# Antibody variants against a Levilactobacillus transcriptional regulator

The target was a helix-turn-helix transcriptional regulator from Levilactobacillus, possibly a single domain of it. Its site combined helices and loops, with hydrophobic side chains lying among polar and charged ones.

Target sequence: MDIVKSEVKTMITKSKLKVRSSRALKHQIAMAGLTTKRLAESVDITASYASNIINGKANPGPTTALKIALELSKRLNENMGVNDIFFDVAVKKNATLNFIEPEEVS

Starting antibody Fv: VH: QITLKESGPTLVKPTQTLTLTCTVSGFSLTDYGVNWIRQPPGKALEWLGVISGDGSTRYNAAFMSRLTITKDNSKNQVVLTMNNMDPVDTATYYCARGTGYDYTSGFDYWGQGTLVTVSS VL: DIQMTQSPSSLSASVGDRVTITCKASQDIYLFLAWYQQKPGKAPKLLIYDAKKRETGVPDRFSGSGYGTDFTFTISSLQPEDIATYFCQQYLLKPKTFGQGTKLEIK

A model of the two together, with the target as the first chain:
């Protein structure tokens, strides 16, 4: 209950997410008409950090991961969630972070 | 228990440099970004900048020319330095923890704030 | 910069009333919006993040909704301890920006 909610909240706020496929993500970014620099600007991170995320050398937190997913979803006009692009490094199970989907807009 | 506390001078003269220290407890500065936010009396909060877990910084462009944020992970301290203070910079200054590792999150824990008055 | 405009600037309500505060972003911020409560002389306290998610320990009477540019914060049944100023804040892009606040008073 409350303890379980607190543990899930801690996992989400401390979660580090690793790109599932660097090649797939590079392809999706290119299909979105973005460079690494333009993607970085659109989600308020440095180009170096974006490059490291894309190449699997940096593990973004949930907010950055969600910003990337939402920006790509918008540009590609696709329903693309965080779990389609990233997986949770700290949690080895098939647990999926419950991120906002486009249909959750009021 | 997660805490943040601002310390430093409460009175600064115009043109002087302000230095504030945020001392944190209950979390590692390598795991969370720490932000500086100020609130002028009776006005909206203004975000000043953030230092991420890896030490990278992002600043509000309006303050970027005179603002520096640094940290010492082993001392649990984050330091705000703001040059060339002016009476309009009179505000309560807060440090606040972001909700995650990087510098793109909201603020889940705040310090109590410290009022800094800039006057002759 | 993304401007955050709150409405109303102040309001008075009775204990037990439903209170609604709105926040409008000058551009699409998806769901990257938080709501804070600030009591006099105190630091802001995070209540809602990601537009609708309640922070741990926040009572159920507080809720948020919205996506894109238009966001709503609701107190379902106002309590005496809810006297405060409430702020929205966007965290999509720097600078992170705040609404001007809504001062809530009890009649």
């Amino acid at each position: 209950m409350d303890i379980v909610k607190s543990e899930v909240k801690t996992m989400i706020t401390k979660s580090k997410l690793k790109v599932r496929s660097s090649r797939a993500l590079k392809h999706q970014i290119a299909m979105a008409g973005l460079t690494t620099k333009r993607l970085a600007e659109s989600v308020d991170i440095t180009a170096s950090y974006a490059s490291n995320i894309i190449n699997g050398k940096a593990n973004p937190g949930p907010t950055t991961a969600l910003k990337i997913a939402l920006e790509l979803s918008k540009r590609l006009n696709e329903n693309m969630g965080v779990n389609d692009i990233f997986f949770d490094v700290a949690v080895k199970k098939n647990a999926t972070l419950n991120f906002i989907e486009p249909e959750e807009v009021s | 228990q997660i805490t943040l506390k601002e310390s430093g001078p409460t009175l600064v003269k115009p043109t002087q440099t302000l230095t504030l220290t945020c001392t944190v407890s209950g979390f590692s500065l390598t795991d969370y970004g720490v932000n500086w936010i100020r609130q002028p009396p009776g006005k909206a909060l203004e975000w000043l900048g953030v230092i991420s877990g890896d030490g990278s910084t992002r600043y509000n462009a309006a303050f970027m020319s005179r603002l520096t944020i640094t940290k010492d992970n082993s001392k649990n301290q984050v330091v705000l330095t703001m040059n060339n203070m002016d009476p309009v910079d009179t505000a309560t200054y807060y440090c606040a923890r972001g909700t995650g590792y990087d510098y793109t999150s909201g603020f889940d824990y705040w310090g109590q704030g410290t009022l800094v008055t800039v006057s002759s | 910069d993304i401007q955050m405009t709150q409405s109303p600037s102040s309001l008075s309500a009775s204990v037990g009333d439903r209170v609604t505060i709105t926040c409008k972003a000058s551009q699409d911020i998806y769901l990257f919006l938080a709501w804070y409560q600030q009591k006099p002389g105190k630091a802001p306290k995070l209540l809602i993040y990601d537009a609708k998610k309640r922070e741990t320990g926040v009572p159920d009477r507080f809720s948020g909704s919205g996506y894109g540019t238009d966001f709503t914060f609701t107190i379902s049944s106002l309590q005496p301890e809810d006297i405060a100023t409430y702020f929205c804040q966007q965290y999509l892009l720097k600078p992170k920006t705040f609404g001007q606040g809504t001062k809530l008073e009890i009649k």

All structures and binding outcomes here are predictions, with no measurements behind them. Antibody residues carry H: or L: for the heavy or light chain, and unprefixed residues belong to the target. Numbering is sequential along each chain.

In the starting model, CDR-H3 reached Ile45, Tyr49 and Thr64, while CDR-L1 lay along the helix bearing Leu66, Lys67 and Leu70. CDR-L3 contacted Lys67 and the loop residue Asp44. Each mutant was made from, and compared with, the best design so far, called the incumbent.

## Mutant 1

H:Asp102His + H:Asp108Gln was predicted to weaken binding greatly. In CDR-H3, H:Asp102 had packed against Tyr49 and hydrogen-bonded to Thr64 and the Gly61 backbone, whereas H:Asp108 only grazed Lys9. The mutant could not be placed reliably. Losing a carboxylate suited to accepting those hydrogen bonds seemed the likelier cause, though neither edit was tested alone.

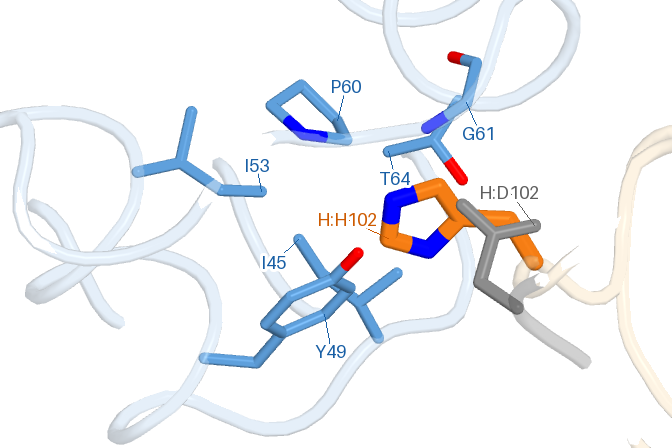
H:Asp102His overlaid on the incumbent's pose near Tyr49, Gly61 and Thr64, with the old side chain gray, the new one orange and target residues blue. The close-ups each come from a single predicted structure, whose polar contacts are dashed; the text goes by what most predictions agree on, which may be fewer bonds.

## Mutant 2

With L:Leu31Phe + L:Tyr91Gln, computed binding went down sharply. L:Leu31 in CDR-L1 had rested against Leu66 and Ile100, and L:Tyr91 in CDR-L3 had hydrogen-bonded to Lys67 through its backbone. No dependable complex emerged. Phenylalanine may have crowded the hydrophobic patch, or glutamine may have supported the loop less well than a ring.

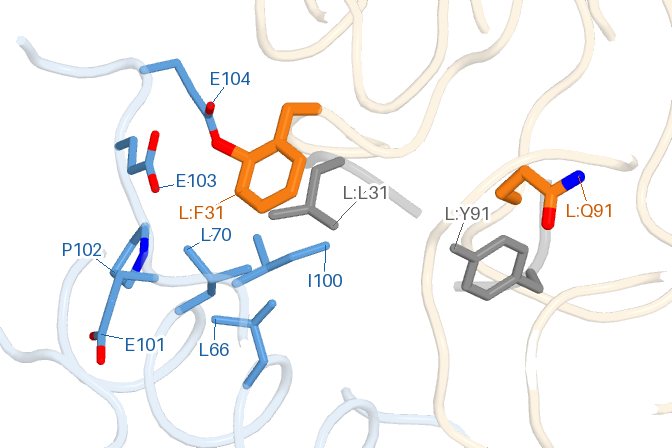
L:Leu31Phe + L:Tyr91Gln, shown with Leu66, Leu70 and Ile100.

## Mutant 3

For L:Tyr49Thr + L:Thr56Ile, the predicted effect was strongly negative. Framework residue L:Tyr49 had made no consistent target contact, and L:Thr56 in CDR-L2 only brushed Lys9. The mutant's binding geometry was uncertain, and these marginal contacts did not explain the loss.

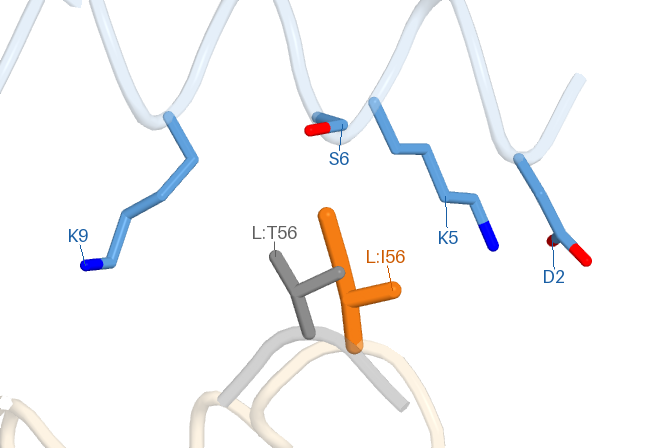
L:Thr56Ile overlaid on the incumbent's pose near Ser6 and Lys9.

## Mutant 4

H:Ser56Asp + H:Arg58Asn was predicted to strengthen binding, and this mutant became the incumbent. Both edits lay in CDR-H2. H:Asp56 lightly touched Thr46 and Tyr49, where serine had made no steady contact, while H:Asn58 exchanged arginine's salt bridge with Asp44 for a glancing contact. That bridge was apparently dispensable in this pairing, but the faint new contacts did not account for the gain.

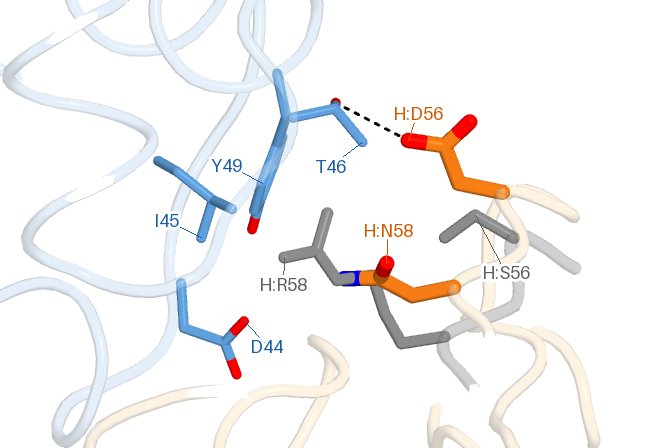
H:Ser56Asp + H:Arg58Asn, shown with Asp44, Thr46 and Tyr49.

## Mutant 5

L:Leu92Glu + L:Lys94Arg made predicted binding much weaker. Both CDR-L3 positions kept their backbone hydrogen bonds, and arginine formed a salt bridge with Asp44, but glutamate lacked leucine's packing against Lys67.

Elsewhere, H:Thr104 lost its backbone bond to Lys67, and L:Tyr30 gave up Leu70 and Glu71 while gaining a hydrogen bond to Lys74. The disruption along the helix plausibly outweighed the new charge pair.

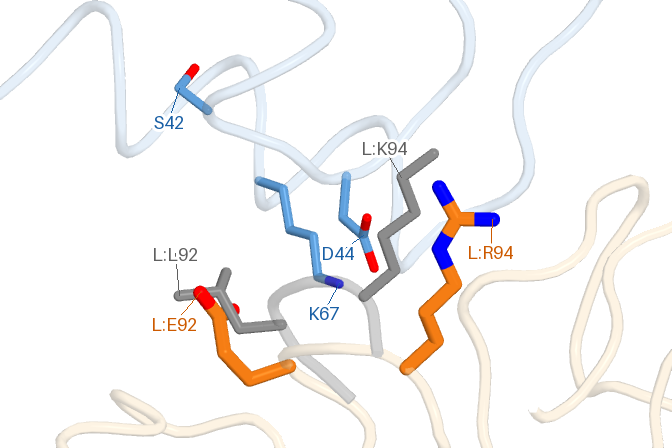
L:Leu92Glu + L:Lys94Arg, shown with Ser42, Asp44 and Lys67.

## Mutant 6

L:Tyr30His + L:Lys94Asn was expected to reduce affinity severely. L:Tyr30 in CDR-L1 had lain against Leu70 and Lys74 and hydrogen-bonded to Glu71, while L:Lys94 had held Asp44 by packing and a backbone bond. The mutant had no reliable pose. Histidine's smaller, more polar ring may have covered the helix poorly, although asparagine could also have contributed.

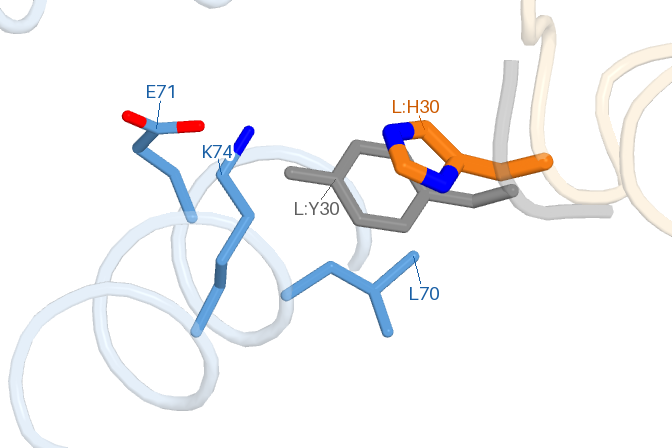
L:Tyr30His beside Leu70, Glu71 and Lys74.

## Mutant 7

After L:Tyr30Asp + L:Thr56Gln, computed binding went down steeply. L:Thr56 had only skimmed Ser6 and Lys9, so suspicion fell mainly on L:Tyr30. Aspartate would remove the ring covering Leu70 and bring a negative charge near Glu71, though no trustworthy complex was available to support this reading.

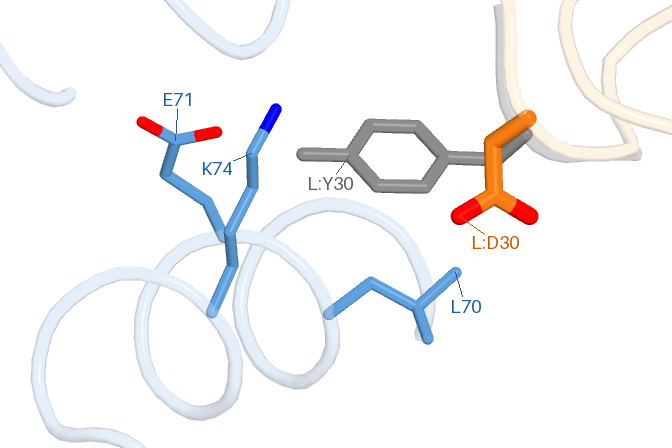
L:Tyr30Asp overlaid on the incumbent's pose near Leu70, Glu71 and Lys74.

## Mutant 8

L:Tyr49Glu + L:Lys94His had a large negative predicted effect. In the incumbent, L:Tyr49 packed against Lys9 and L:Lys94 against Asp44; the mutant's contacts could not be assigned. A charge in place of the framework aromatic may have disturbed nearby loops, or histidine may have fitted poorly beside Asp44.

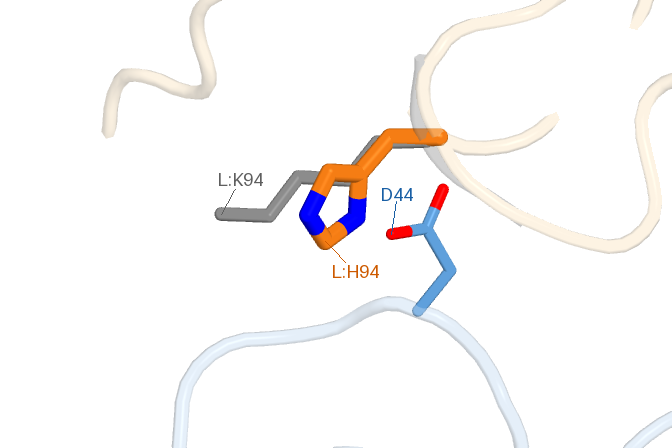
L:Lys94His beside Asp44.

## Mutant 9

With L:Leu92Glu + L:Lys94Tyr, predicted binding was far weaker. The replaced residues had packed against Lys67 and Asp44, respectively, and no convincing pose remained. L:Leu92Glu had also appeared in mutant 5, suggesting that Lys67 was better served by nonpolar packing than by an opposite charge. Both mutants altered L:Lys94 too, however.

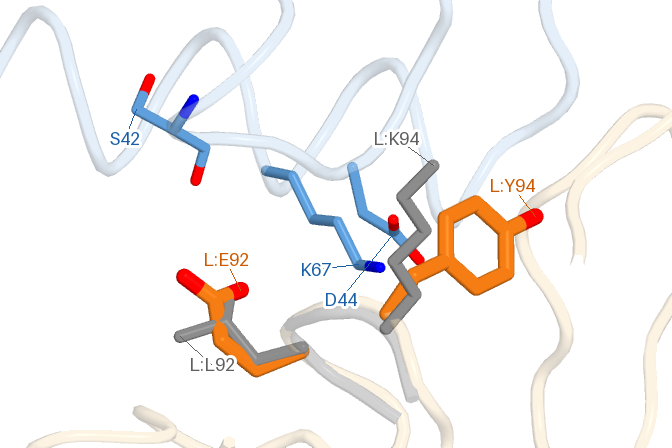
L:Leu92Glu + L:Lys94Tyr overlaid on the incumbent's pose near Asp44 and Lys67.

## Mutant 10

H:Tyr32Ile + H:Asp102Phe was predicted to weaken binding drastically. H:Tyr32 in CDR-H1 had scarcely reached Lys14, but H:Asp102 had hydrogen-bonded to Tyr49, Thr64 and the Gly61 backbone. A phenyl ring cannot replace such bonds, which may explain why the mutant found no well-defined position on the target.

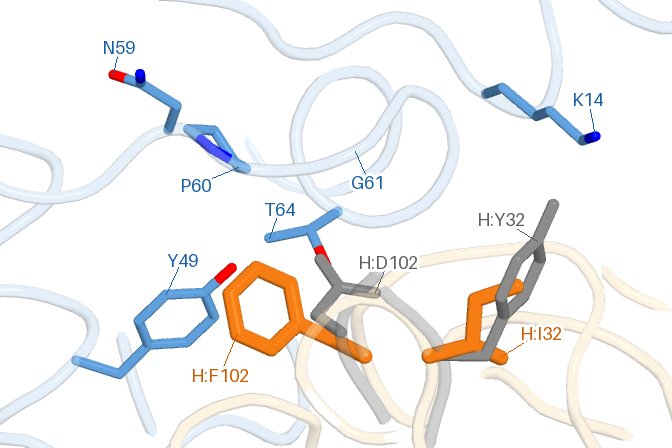
H:Tyr32Ile + H:Asp102Phe overlaid on the incumbent's pose near Lys14, Tyr49, Gly61 and Thr64.

## Mutant 11

H:Tyr103Phe + L:Leu93Lys was expected to reduce affinity. Without its hydroxyl, the CDR-H3 ring still met Ile45 but lost the hydrogen bond to the Thr46 backbone and the packing against Tyr49. In CDR-L3, leucine's packing against Asp44 gave way to faint lysine contacts with Glu41, Ser42 and Asp44. Either loss could have mattered, and the nearby acids yielded no salt bridge to the lysine.

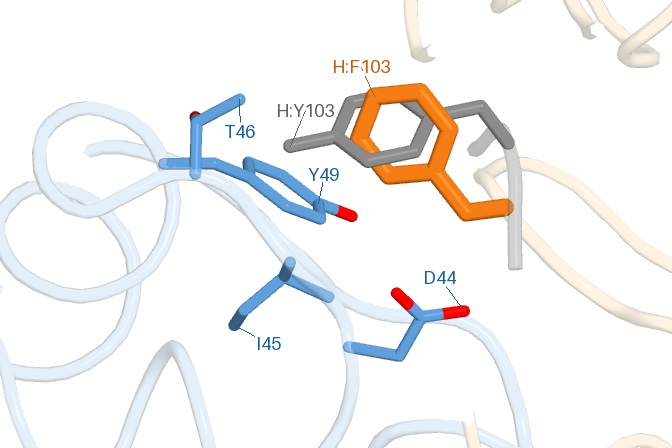
H:Tyr103Phe beside Ile45, Thr46 and Tyr49.

## Mutant 12

For H:Thr104Arg + L:Leu93Asp, the predicted effect was heavily negative. H:Thr104 in CDR-H3 had hydrogen-bonded to Thr64 and, through its backbone, to Lys67. The new arrangement was unresolved, but arginine would put bulk and positive charge near Lys67, and aspartate would face Asp44. Either pairing of like charges could have been costly.

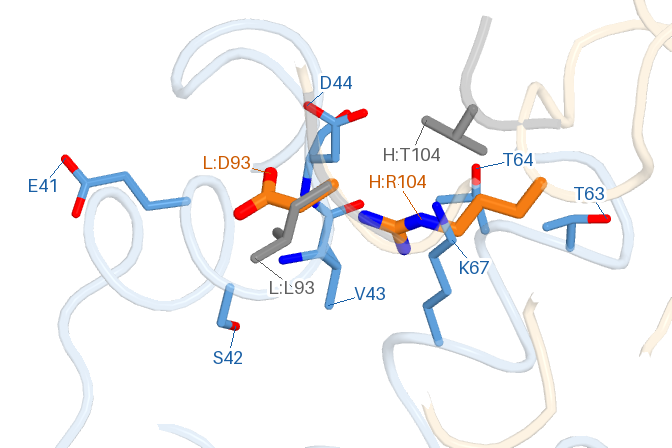
H:Thr104Arg + L:Leu93Asp overlaid on the incumbent's pose near Asp44, Thr64 and Lys67.

## Mutant 13

H:Tyr101Trp + H:Asp102Trp sent computed binding far down. H:Tyr101 had leaned on Lys16, next in CDR-H3 to the aspartate that bonded Gly61 and Thr64. No credible pose was obtained. Adjacent tryptophans may have been too bulky, and this result, like the histidine and phenylalanine variants, suggested that H:Asp102 occupied a site for a small hydrogen-bond acceptor.

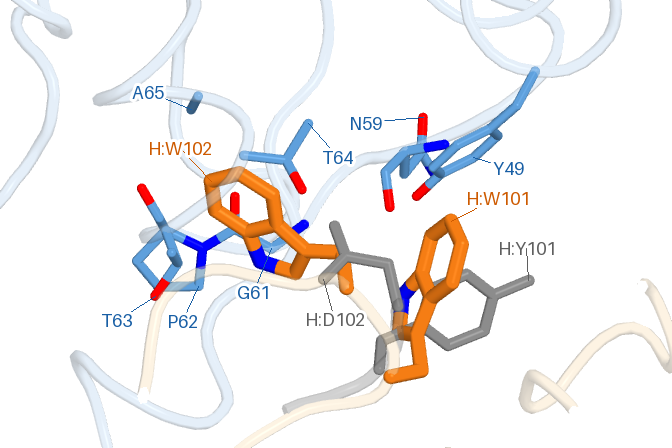
H:Tyr101Trp + H:Asp102Trp overlaid on the incumbent's pose near Tyr49, Gly61 and Thr64.

## Mutant 14

With H:Thr104Ser + L:Leu93Ser, predicted binding was weaker. H:Ser104 kept a hydroxyl but lost the bonds to Thr64 and Lys67, and L:Ser93 merely brushed Asp44. The antibody shifted, costing H:Asp102 its packing against Tyr49 and L:Tyr30 its Glu71 bond and Lys74 packing. Threonine's methyl group may have helped orient its hydroxyl, or leucine's bulk may have steadied the pose.

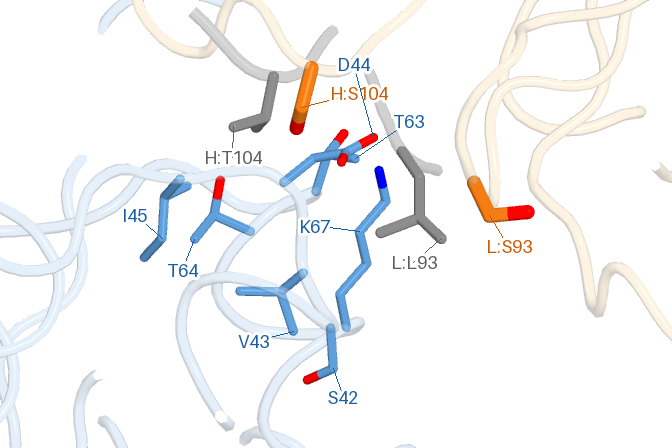
H:Thr104Ser + L:Leu93Ser, shown with Asp44, Thr64 and Lys67.

## Mutant 15

L:Leu31Phe + L:Lys94Ala was expected to reduce affinity greatly. Leucine had packed against Leu66 and lysine against Asp44, and their replacements could not be positioned confidently. Together with mutant 2, this hinted that phenylalanine fitted poorly by Leu66, although alanine also left Asp44 without a polar side chain at this position.

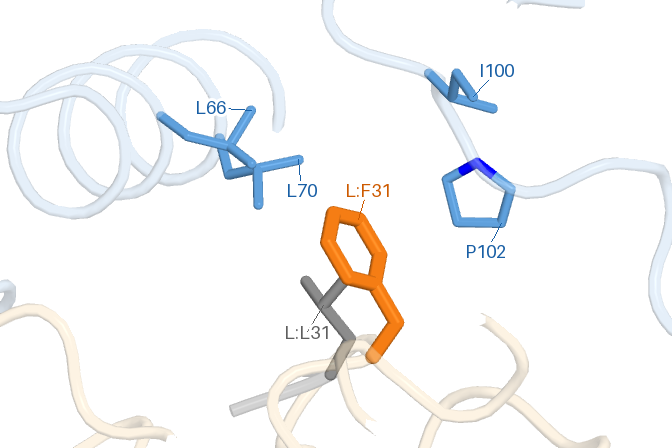
L:Leu31Phe, shown with Leu66, Leu70 and Ile100.

## Mutant 16

H:Thr104Ser + L:Tyr91Thr was predicted to weaken binding severely. L:Tyr91 had packed against Thr63 while sharing Lys67 with H:Thr104 through backbone bonds. No clear pose survived. The same serine edit accompanied a milder loss in mutant 14, so removing the aromatic ring probably added to the damage.

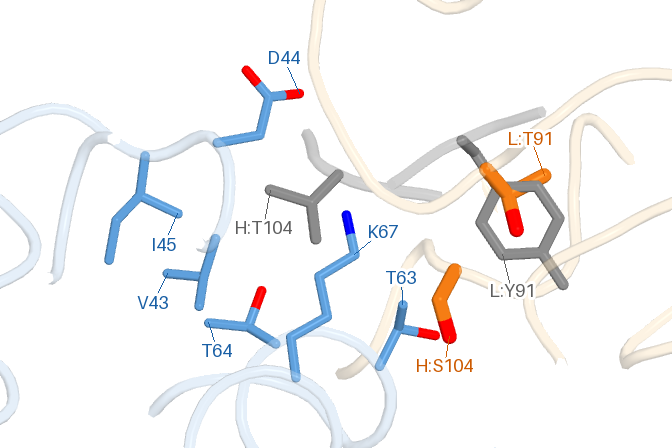
H:Thr104Ser + L:Tyr91Thr overlaid on the incumbent's pose near Thr63, Thr64 and Lys67.

## Mutant 17

After H:Tyr103Trp + H:Thr104Ala, computed binding went down. Tryptophan hydrogen-bonded to the Asp44 backbone instead of that of Thr46 and lacked tyrosine's packing against Ile45 and Tyr49. Alanine, having no hydroxyl, only grazed Thr63, Thr64 and Lys67. The new bond apparently did not repay the losses across both positions.

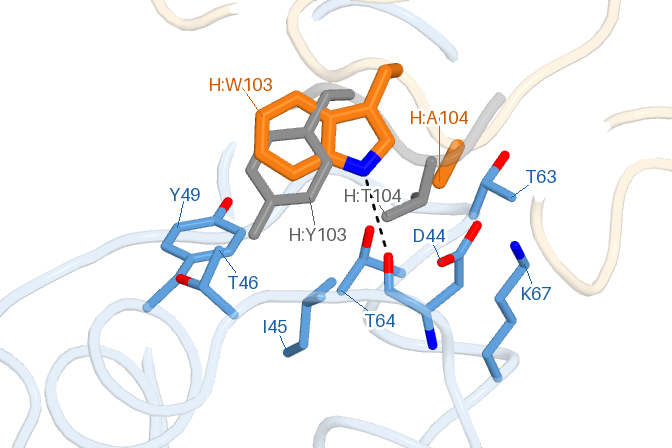
H:Tyr103Trp + H:Thr104Ala, shown with Asp44, Ile45, Tyr49 and Thr64.

## Mutant 18

L:Tyr30Trp + L:Lys94Ser was expected to enhance affinity greatly, and this mutant became the incumbent. Tryptophan kept the packing against Leu70 and Lys74 without tyrosine's bond to Glu71. Serine retained the backbone bond to Asp44 and added a side-chain hydrogen bond, and H:Asn58 now bonded to Asp44 as well.

The broader ring may have covered the helix better, while the short serine may have let both chains close around Asp44. Their separate contributions remained unknown.

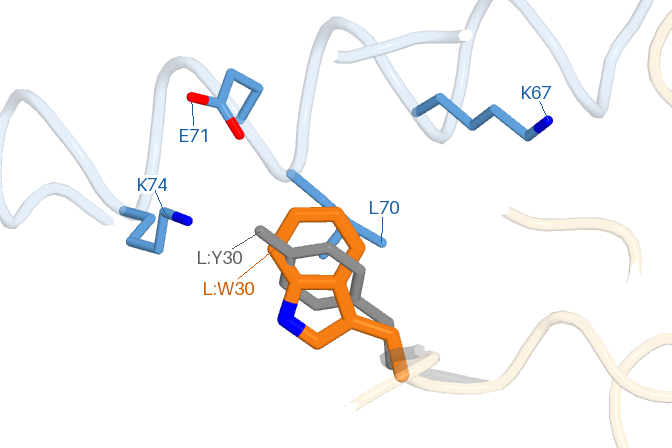
L:Tyr30Trp beside Leu70, Glu71 and Lys74.

## Final design

Mutant 18 ranked best overall, with far stronger predicted binding than the start and a confidently modelled interface. It carried H:Ser56Asp + H:Arg58Asn + L:Tyr30Trp + L:Lys94Ser.

Final sequence: VH: QITLKESGPTLVKPTQTLTLTCTVSGFSLTDYGVNWIRQPPGKALEWLGVISGDGDTNYNAAFMSRLTITKDNSKNQVVLTMNNMDPVDTATYYCARGTGYDYTSGFDYWGQGTLVTVSS VL: DIQMTQSPSSLSASVGDRVTITCKASQDIWLFLAWYQQKPGKAPKLLIYDAKKRETGVPDRFSGSGYGTDFTFTISSLQPEDIATYFCQQYLLSPKTFGQGTKLEIK

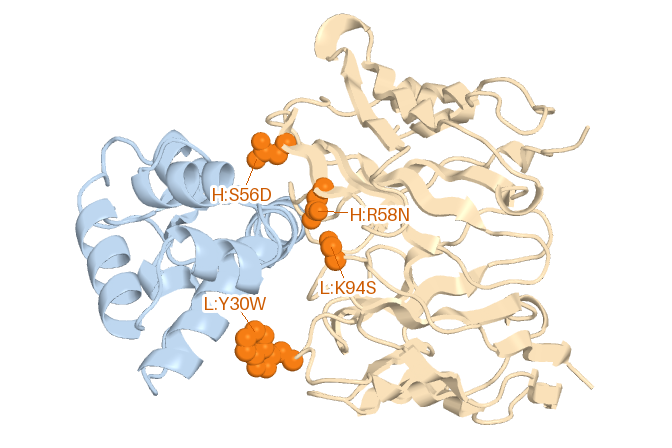
The final complex, with the target pale blue, the antibody pale orange and side chains that differ from the start as orange spheres.

## What the target wants from a binder

In CDR-H3, the predictions favored a compact carboxylate at H:Asp102 for Thr64 and the backbone around Gly61, a tyrosine ring at H:Tyr103 against Ile45 and Tyr49, and a branched, hydroxyl-bearing H:Thr104 beside Thr64.

Along the helix, they favored nonpolar cover: a large aromatic at L:Trp30 over Leu70 and Lys74, aliphatic L:Leu31 on Leu66, and L:Tyr91 against Thr63. L:Phe32 also packed broadly there but was never varied. Lys67 was held by the backbones of H:Thr104, L:Tyr91 and L:Leu92.

At the Asp44 loop, the preferred design used short polar groups, with L:Ser94 and H:Asn58 bonding to Asp44 and H:Asp56 to Thr46. A salt bridge to Asp44 was no guarantee of stronger predicted binding.

The predictions argued against rings replacing H:Asp102, smaller polar residues replacing the light-chain aromatics, phenylalanine replacing L:Leu31, and charges replacing L:Leu92 or L:Leu93. Because every mutant paired its edits, these single-position preferences remained inferences.